# A helical minibinder for a bacterial pre-16S rRNA nuclease

The target is a putative bacterial pre-16S rRNA nuclease, or possibly one domain of it. The binding site runs across its C-terminal helices and neighboring loops, where nonpolar patches lie among charged side chains. The binder is a 92-residue miniprotein.

Target sequence: MRILGLDYGEKRMGVAVCDELGLTAQGLPTLIRKTKKQDLETLQKLIDTYNIEKIVIGYPVRLDGTEGIQCDKVNRFCEILAENFSLPIVKWSEELSTKEAEEILINSGVRWRKRKDKIDKLAACLILQGYLDSIGGKE

Starting binder: DEDSREYYIRKRALFIRIIILVDAVQEFLEEDDDEDDEEEREEIFEMLEDIEEIIEELEERFPDVMNRYDKRLLDFFKEKRIKLFEKVLKKQ

Computed backbone of the complex, before any changes:
Amino acid sequence: MRILGLDYGEKRMGVAVCDELGLTAQGLPTLIRKTKKQDLETLQKLIDTYNIEKIVIGYPVRLDGTEGIQCDKVNRFCEILAENFSLPIVKWSEELSTKEAEEILINSGVRWRKRKDKIDKLAACLILQGYLDSIGGKE
Amino acid sequence: DEDSREYYIRKRALFIRIIILVDAVQEFLEEDDDEDDEEEREEIFEMLEDIEEIIEELEERFPDVMNRYDKRLLDFFKEKRIKLFEKVLKKQ
Repeated sequence: MRILGLDYGEKRMGVAVCDELGLTAQGLPTLIRKTKKQDLETLQKLIDTYNIEKIVIGYPVRLDGTEGIQCDKVNRFCEILAENFSLPIVKWSEELSTKEAEEILINSGVRWRKRKDKIDKLAACLILQGYLDSIGGKE
Repeated sequence: DEDSREYYIRKRALFIRIIILVDAVQEFLEEDDDEDDEEEREEIFEMLEDIEEIIEELEERFPDVMNRYDKRLLDFFKEKRIKLFEKVLKKQ
């Protein structure tokens, strides 16, 4: 089972995919958003290329656990996904903040040539990896 | 329990560091770049060594909180590191 991870954004959307064993997330090139139709065509290509059977999308609750405008936008996008794809769609709230994720990247010892580009991919990876850990960690 | 949560977060940060390092090595291997310089290759080998060191830290400092899934994930990364190392050697 391969799972696609998405970090929703209005202009750019982070994308990740898991390995064939469903253990680890790997970042994919950021999806630069265009029209609704074009975005769905790009996602369909990813689904076909990686044989995706589930989509996990970040659900950015606030630090106090409340839902805000970004969660509303994700909900509306999930409705679009459900209308166009016959896959389970899971909303996932990542526990690490963006600041914590950036600190991990900086402290990793990686001399990142384009850290800005890697940060977008990392966000999608963290969403997907958090989901993978949650279903595997309950064993 | 805040102490248990802090310990979980620290363990998770180490796994995330491995994921970041693995991703960086994979990007290096996927580049079709005839002009790879020796410094970049040395950085990639340092990342592979960092992965091993983090795996050792997880086994040494977190053994009591490693569930079955964590152990599977750690074993996966051990094998992955070896395969990546071999591929980097061949890329020369």

Nothing here is measured in a lab: structures and outcomes alike are computed.

At the start, binder helix 1 lays Ile16 and Ile20 against the target's nonpolar patch of Leu96, Ile104, Leu105, Leu122 and Leu126. Helix 2 offers glutamates to the target's Arg111 and Arg113, while helix 3 covers the target's Leu23 and Thr24. Each mutant is built on the best design so far and compared with it.

## The contact faces of helices 1 and 3

A13V with A24M, against the starting design, is a tie in predicted binding. On helix 1, Val13 rests on the target's Ile104 as alanine does, and Met24 reaches the target's Val110, which Ala24 only grazes. The binder's Met47 loses Val110, however, so one nonpolar contact may simply replace another.

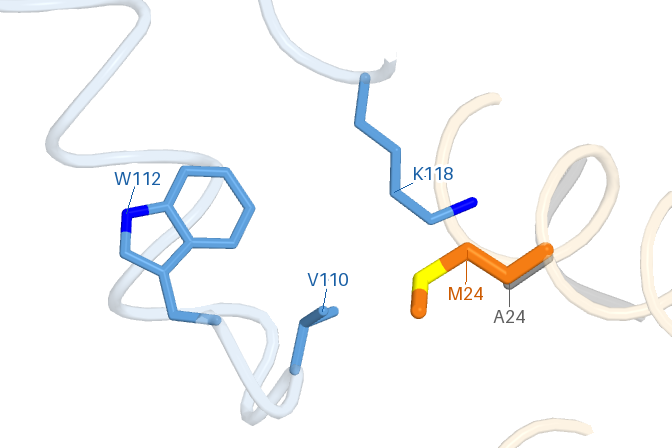
A24M near the target's Val110, Trp112 and Lys118, with the old side chain gray, the new one orange and target residues blue. Dashes in these pictures mark polar contacts in a single prediction; the discussion ignores those that don't recur across predictions.

Where I20F and Y69N are made, predicted affinity slips. Ile20 normally sits against the target's Ile104, Leu105 and Leu122, while Tyr69 on helix 3 covers the target's Leu23, Asp133, Gly136 and Gly137 and hydrogen-bonds to Asp133 and the Leu23 backbone. The mutant has no reliable modelled pose, and either mutation could be responsible.

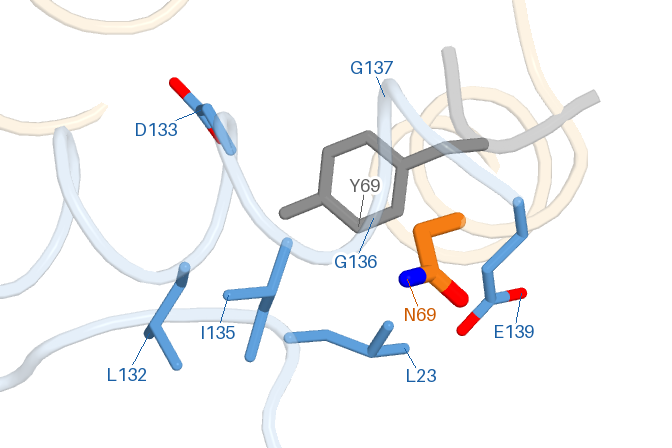
Y69N near the target's Leu23, Asp133 and Gly136.

One would expect the I20W and Y69H mutant to bind about as tightly as the starting design. Trp20 keeps the target's Leu105 and Leu122, exchanging Ile104 for Lys118. His69 still lies against the target's Leu23 and Gly136 and hydrogen-bonds to Asp133. Position 20 apparently accepts bulk, and histidine's flat ring seems a workable substitute for tyrosine's.

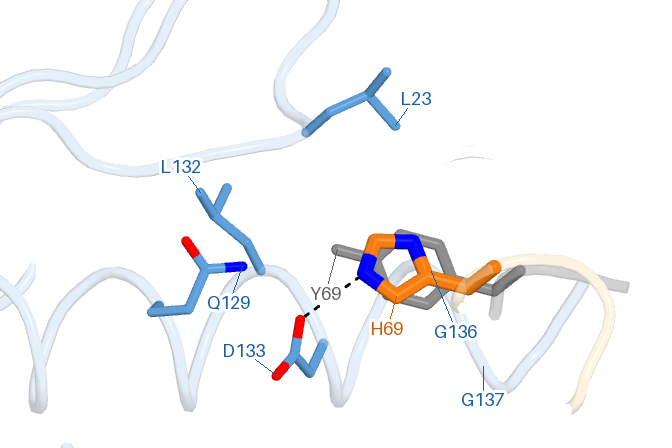
Y69H near the target's Leu23, Asp133 and Gly136.

With D23Q and Y69K, binding probably deteriorates. The mutations remove the charge that pairs binder Asp23 with the target's Lys121, along with the ring at 69. No dependable pose emerges, so contacts cannot divide the blame, though both setbacks so far put a non-aromatic residue at 69.

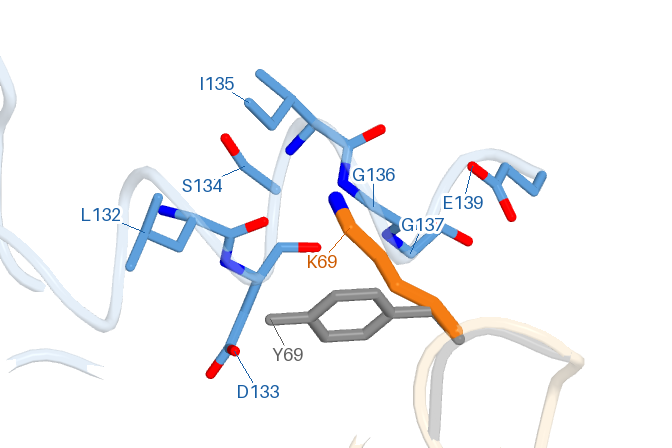
Y69K, laid onto the earlier design's pose, near the target's Asp133 and Gly136.

Y69F with F76A comes out level in predicted binding. Phe69 gives up tyrosine's hydrogen bonds but retains the target's Leu23, Asp133 and Gly136 and adds Leu132. Ala76 loses most of phenylalanine's contact with the target's Asp19, Leu23 and Thr24. Unless the effects cancel, neither the hydroxyl at 69 nor the ring at 76 is essential, and the starting design stays.

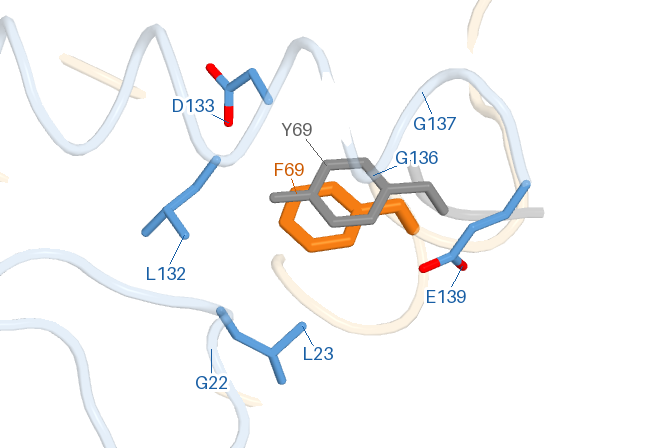
Y69F near the target's Leu23, Leu132, Asp133 and Gly136.

## Facing the target's lysines and arginines

When D23Q is paired with E27D, predicted affinity climbs. On helix 1, Gln23 trades a salt bridge with the target's Lys121 for a hydrogen bond to the backbone of target Gly27. The shorter Asp27 keeps its own bridge to Lys121 and still touches the target's Lys118, though no longer through a salt bridge. A neutral amide may suit the backbone while the nearby acid satisfies the lysine, but neither mutation is isolated. Both are carried forward.

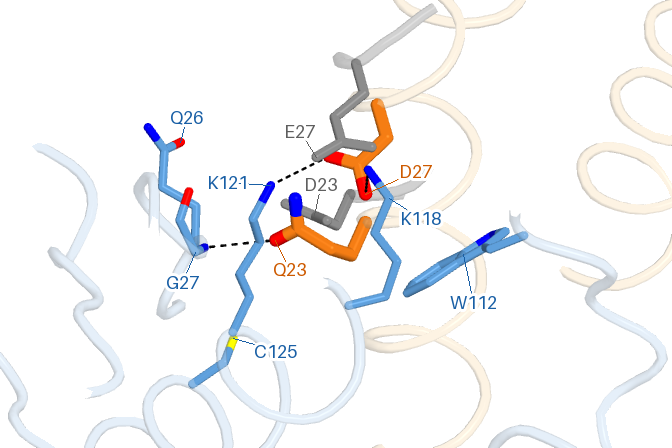
D23Q and E27D near the target's Gly27, Lys118 and Lys121.

The E43Q mutant should bind about as tightly as the best design so far. Glu43 on helix 2 now only brushes the target's Arg111, whereas glutamine hydrogen-bonds to the backbone of Gly109 and Arg111. Such bonds may add little at a rim where water competes for the same groups.

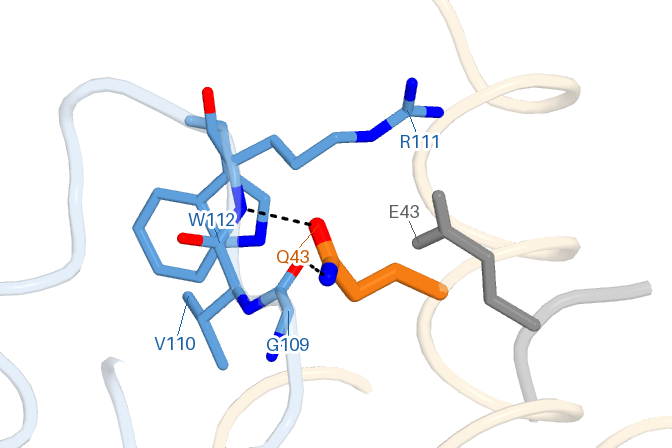
E43Q near the target's Gly109 and Arg111.

For the mutant combining I16T, D33L, E43L and F76H, binding probably persists unchanged. Thr16 loses most of isoleucine's nonpolar packing, loop residue Leu33 drops a salt bridge to the target's Arg113, and Leu43 skims the target's Gly109 and Val110. His76 adds hydrogen bonds to the target's Asp19 and Thr24. Gains may offset losses, so none of these mutations can be called neutral alone.

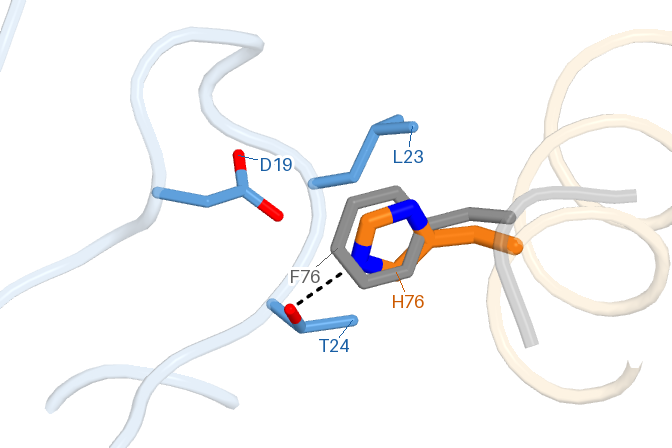
F76H near the target's Asp19, Leu23 and Thr24.

## Helix 3 and the neighboring face of helix 1

E35D with Y69F, against the best design so far, has the advantage in predicted binding. Loop residue 35 pairs with the target's Arg113 before and after shortening. Phe69 again exchanges hydrogen bonds for contact with the target's Leu132, and binder Arg12 switches from the target's Glu94 to Asp133. A wholly nonpolar ring may suit the leucines, but Y69F earlier ties in different company, so the credit is uncertain. Both mutations are kept.

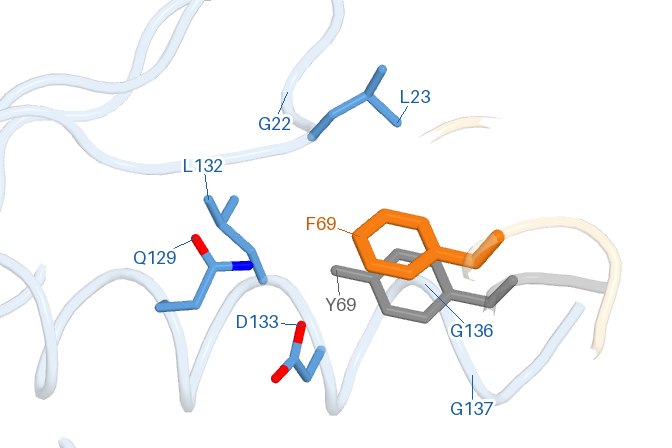
Y69F near the target's Leu23, Leu132, Asp133 and Gly136.

With I19L and F76A in place, computed affinity rises. Leu19 on helix 1 keeps the target's Gln129 and also reaches Cys125. Ala76 retains only the target's Leu23, while binder Lys80 now meets Thr24. Leucine's different branching may fit better, or the smaller alanine may let helix 3 settle. The pair joins the best design so far.

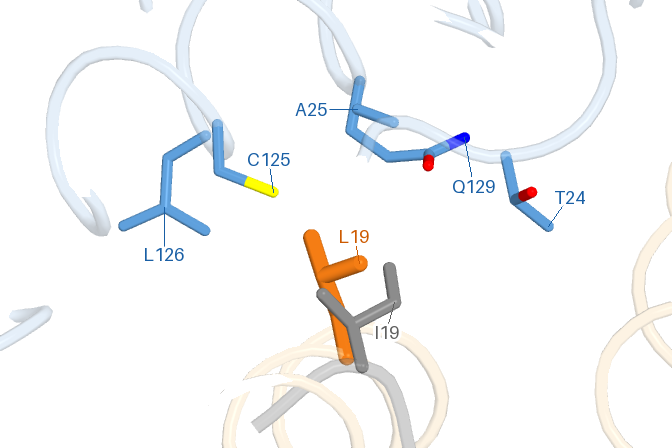
I19L near the target's Cys125 and Gln129.

One would expect the L73K mutant to bind more tightly. Leu73 on helix 3 rests on the target's Thr24, whereas lysine forms a salt bridge with the target's Asp133, and binder Lys80 now hydrogen-bonds to Thr24. This lone mutation can take the credit, plausibly because a long, positive side chain complements the nearby acid. It is carried forward.

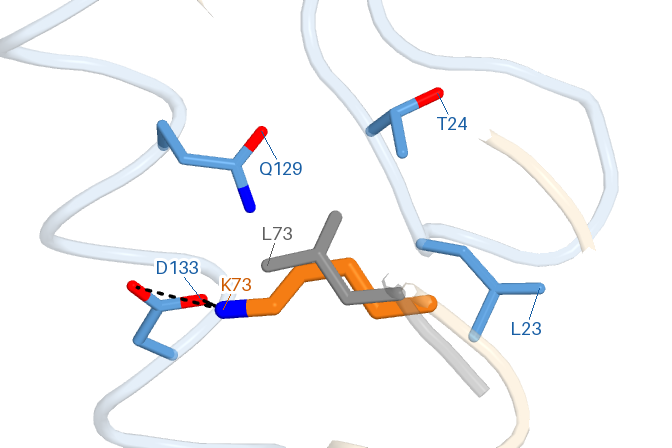
L73K near the target's Thr24 and Asp133.

For the E31I and F69N mutant, binding probably weakens. Loop residue Glu31 scarcely reaches the target's Lys118, and isoleucine finds no lasting partner. Asn69 holds only the target's Gly136, losing Leu23, Leu132 and Asp133, and binder Arg72 loses its salt bridge to the target's Glu139. The larger loss of contact points toward position 69.

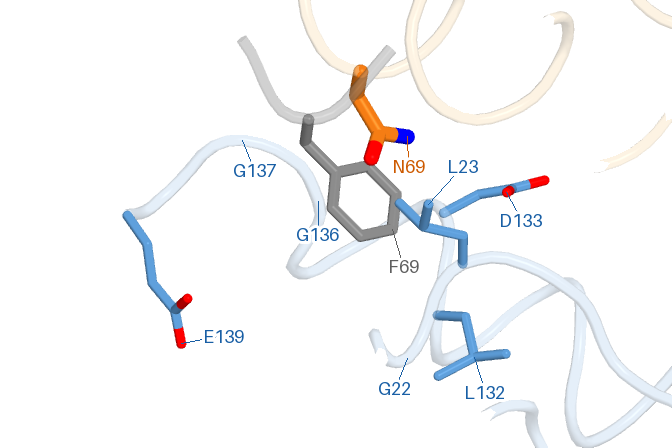
F69N near the target's Leu23, Leu132, Asp133 and Gly136.

R12K with Q23Y trails the best design so far in predicted binding. Lys12 forms salt bridges with the target's Glu94 and Glu95, which arginine only grazes here. Tyr23 abandons the target's Gly27 backbone for that of Lys118 and lies against Lys118, Lys121 and Leu122. These added contacts do not explain the decline, although the lost Gly27 bond may contribute.

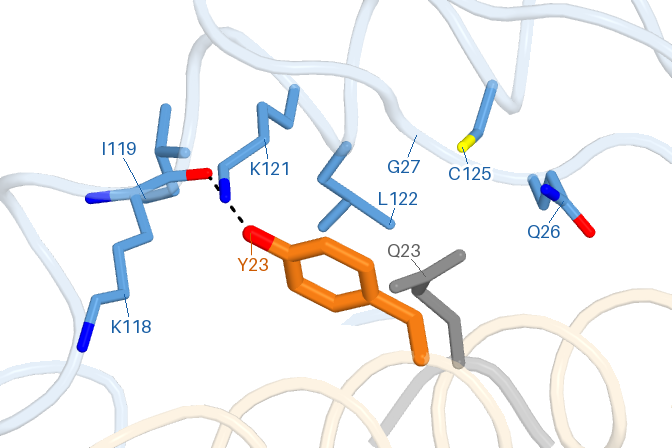
Q23Y near the target's Gly27, Lys118, Lys121 and Leu122.

Where F69N is made alone, predicted affinity falls. Asn69 again keeps the target's Gly136 but leaves Leu23, Leu132 and Asp133. This isolates the position: a small polar amide apparently cannot cover the surface that the phenylalanine, tyrosine and histidine rings span. F69N could by itself account for the earlier decline alongside E31I.

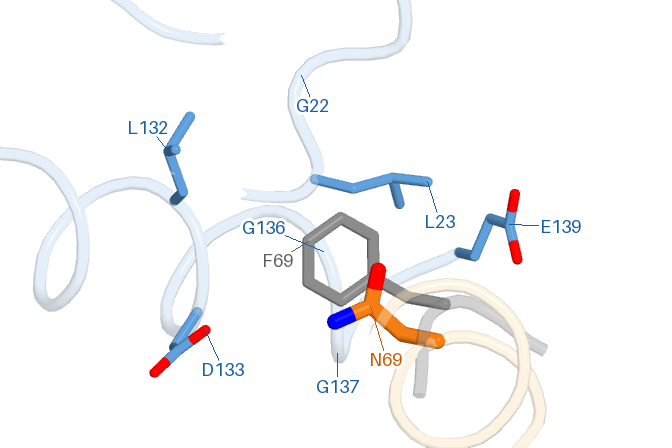
F69N near the target's Leu23, Leu132, Asp133 and Gly136.

## Along helix 1 and the rim

The E43D mutant is expected to bind about as tightly as the best design so far. The shorter acid loses even the faint contact with the target's Arg111, while binder Glu30 and Glu40 gain salt bridges to the target's Lys121 and Arg113. Position 43 seems to contribute little, consistent with the glutamine and leucine mutants.

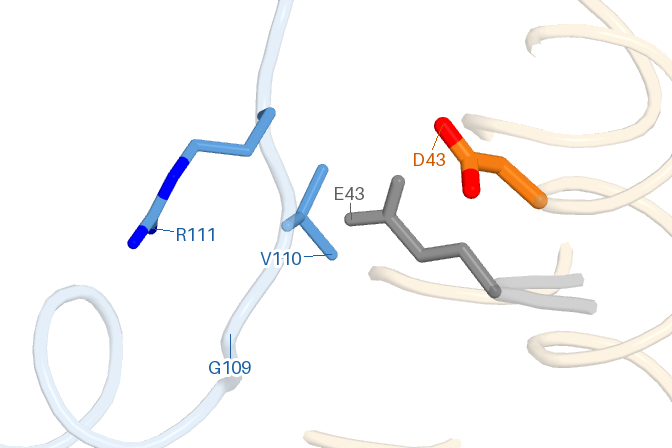
E43D near the target's Gly109, Val110 and Arg111.

With D27W, binding probably stays the same. Tryptophan sacrifices the salt bridge to the target's Lys121 but spreads over Trp112, Lys118, Lys121 and Leu122. Lysines have long hydrocarbon stems, so packing against them may compensate for the lost charge pair.

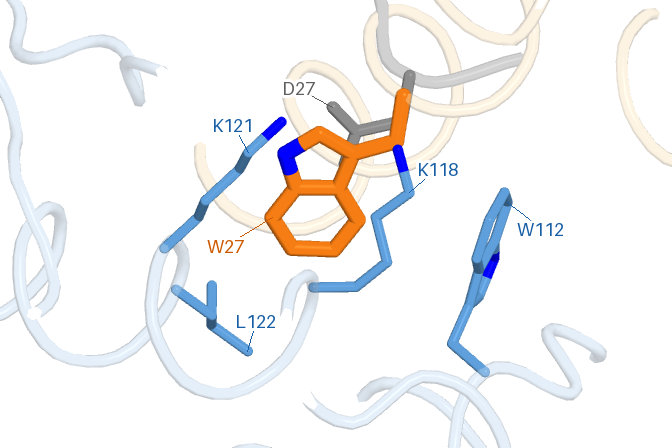
D27W near the target's Trp112, Lys118, Lys121 and Leu122.

Q26E draws with the best design so far in predicted binding. As either amide or acid, this helix 1 residue only just reaches the target's own Gln26, so the new charge has no evident partner.

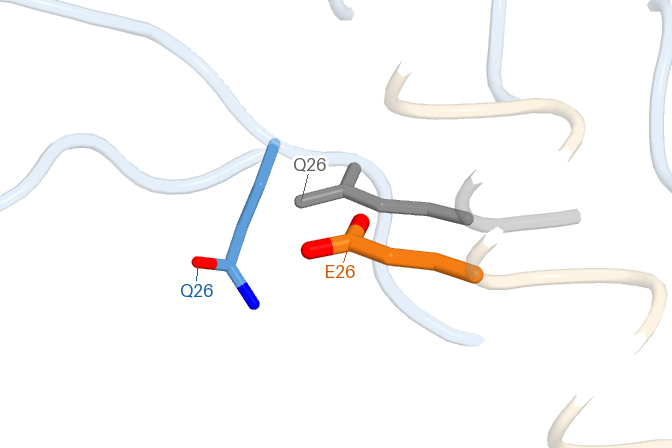
Q26E near the target's Gln26.

Where R12K and R68G are made, predicted affinity is preserved. Lys12 rests on the target's Leu96 in place of arginine's faint contacts with Glu94 and Glu95. Gly68 on helix 3 gives up only a marginal contact with the target's Glu139. Since R12K is tolerated here, Q23Y becomes the likelier cause of their joint decline.

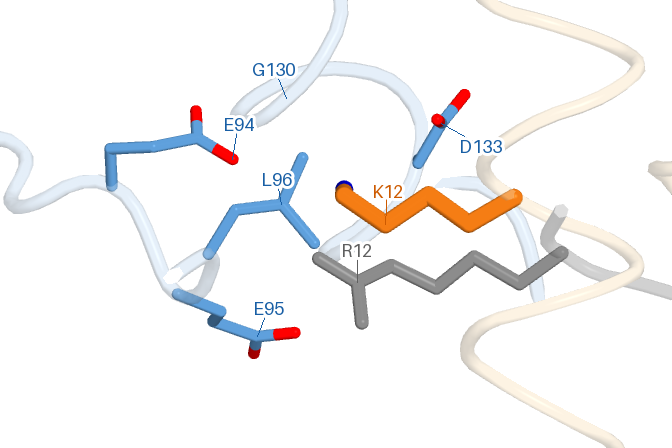
R12K near the target's Glu94, Glu95 and Leu96.

One would expect the mutant with I20V, P63N, F77Y and K78R to bind more tightly. Val20, though smaller, keeps the target's Leu105 and Leu122 and regains Ile104. Tyr77 sits on the target's Thr24 as phenylalanine does, and positions 63 and 78 have no persistent target contact before or after. Elsewhere, binder Glu30 pairs with the target's Lys121, and binder Leu19 leaves Cys125. Valine may seat helix 1 better, or removing proline may steady helix 2, but the effects cannot be separated. All four are kept.

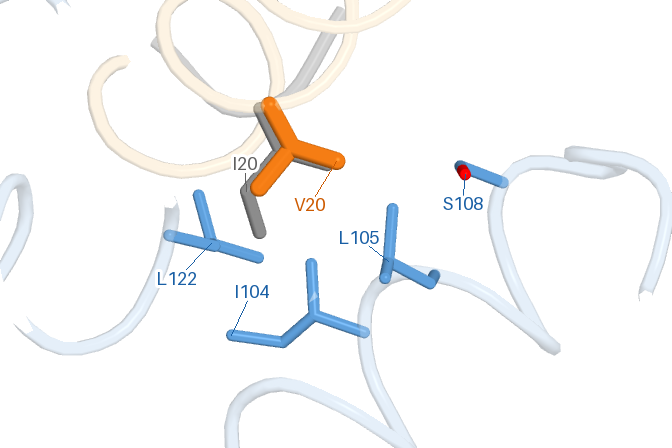
I20V near the target's Ile104, Leu105 and Leu122.

## The whole interface

That mutant is the best overall, with a confidently modelled interface and far better predicted binding than the start. It carries I19L, I20V, D23Q, E27D, E35D, P63N, Y69F, L73K, F76A, F77Y and K78R.

Final binder: DEDSREYYIRKRALFIRILVLVQAVQDFLEEDDDDDDEEEREEIFEMLEDIEEIIEELEERFNDVMNRFDKRKLDAYREKRIKLFEKVLKKQ

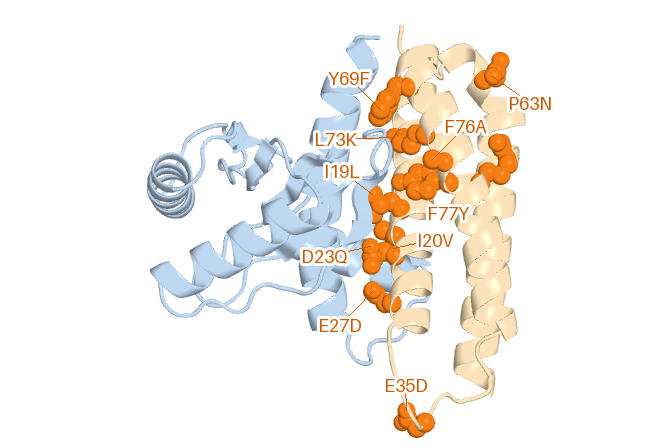
The final complex, with the target pale blue, the binder pale orange and side chains that differ from the start as orange spheres.

The predictions favor an aromatic ring at binder position 69, over the target's Leu23, Leu132 and Gly136, and lysine at 73, facing the target's Asp133. These have the clearest support, from single mutations.

On helix 1, the favored design places nonpolar Ile16 and Val20 on the target's patch around Ile104, and Leu19 against the target's Gln129. Binder Gln23 bonds to the target's Gly27 backbone, while binder acids face the target's Lys121, Arg111 and Arg113. These choices are less firmly established, since they arrive in groups or are present from the start.

The predictions argue against asparagine at binder position 69 and, more tentatively, against lysine there or tyrosine at 23. A large ring at 76 appears unnecessary, and the changes tried at 26 and 43 bring no predicted gain.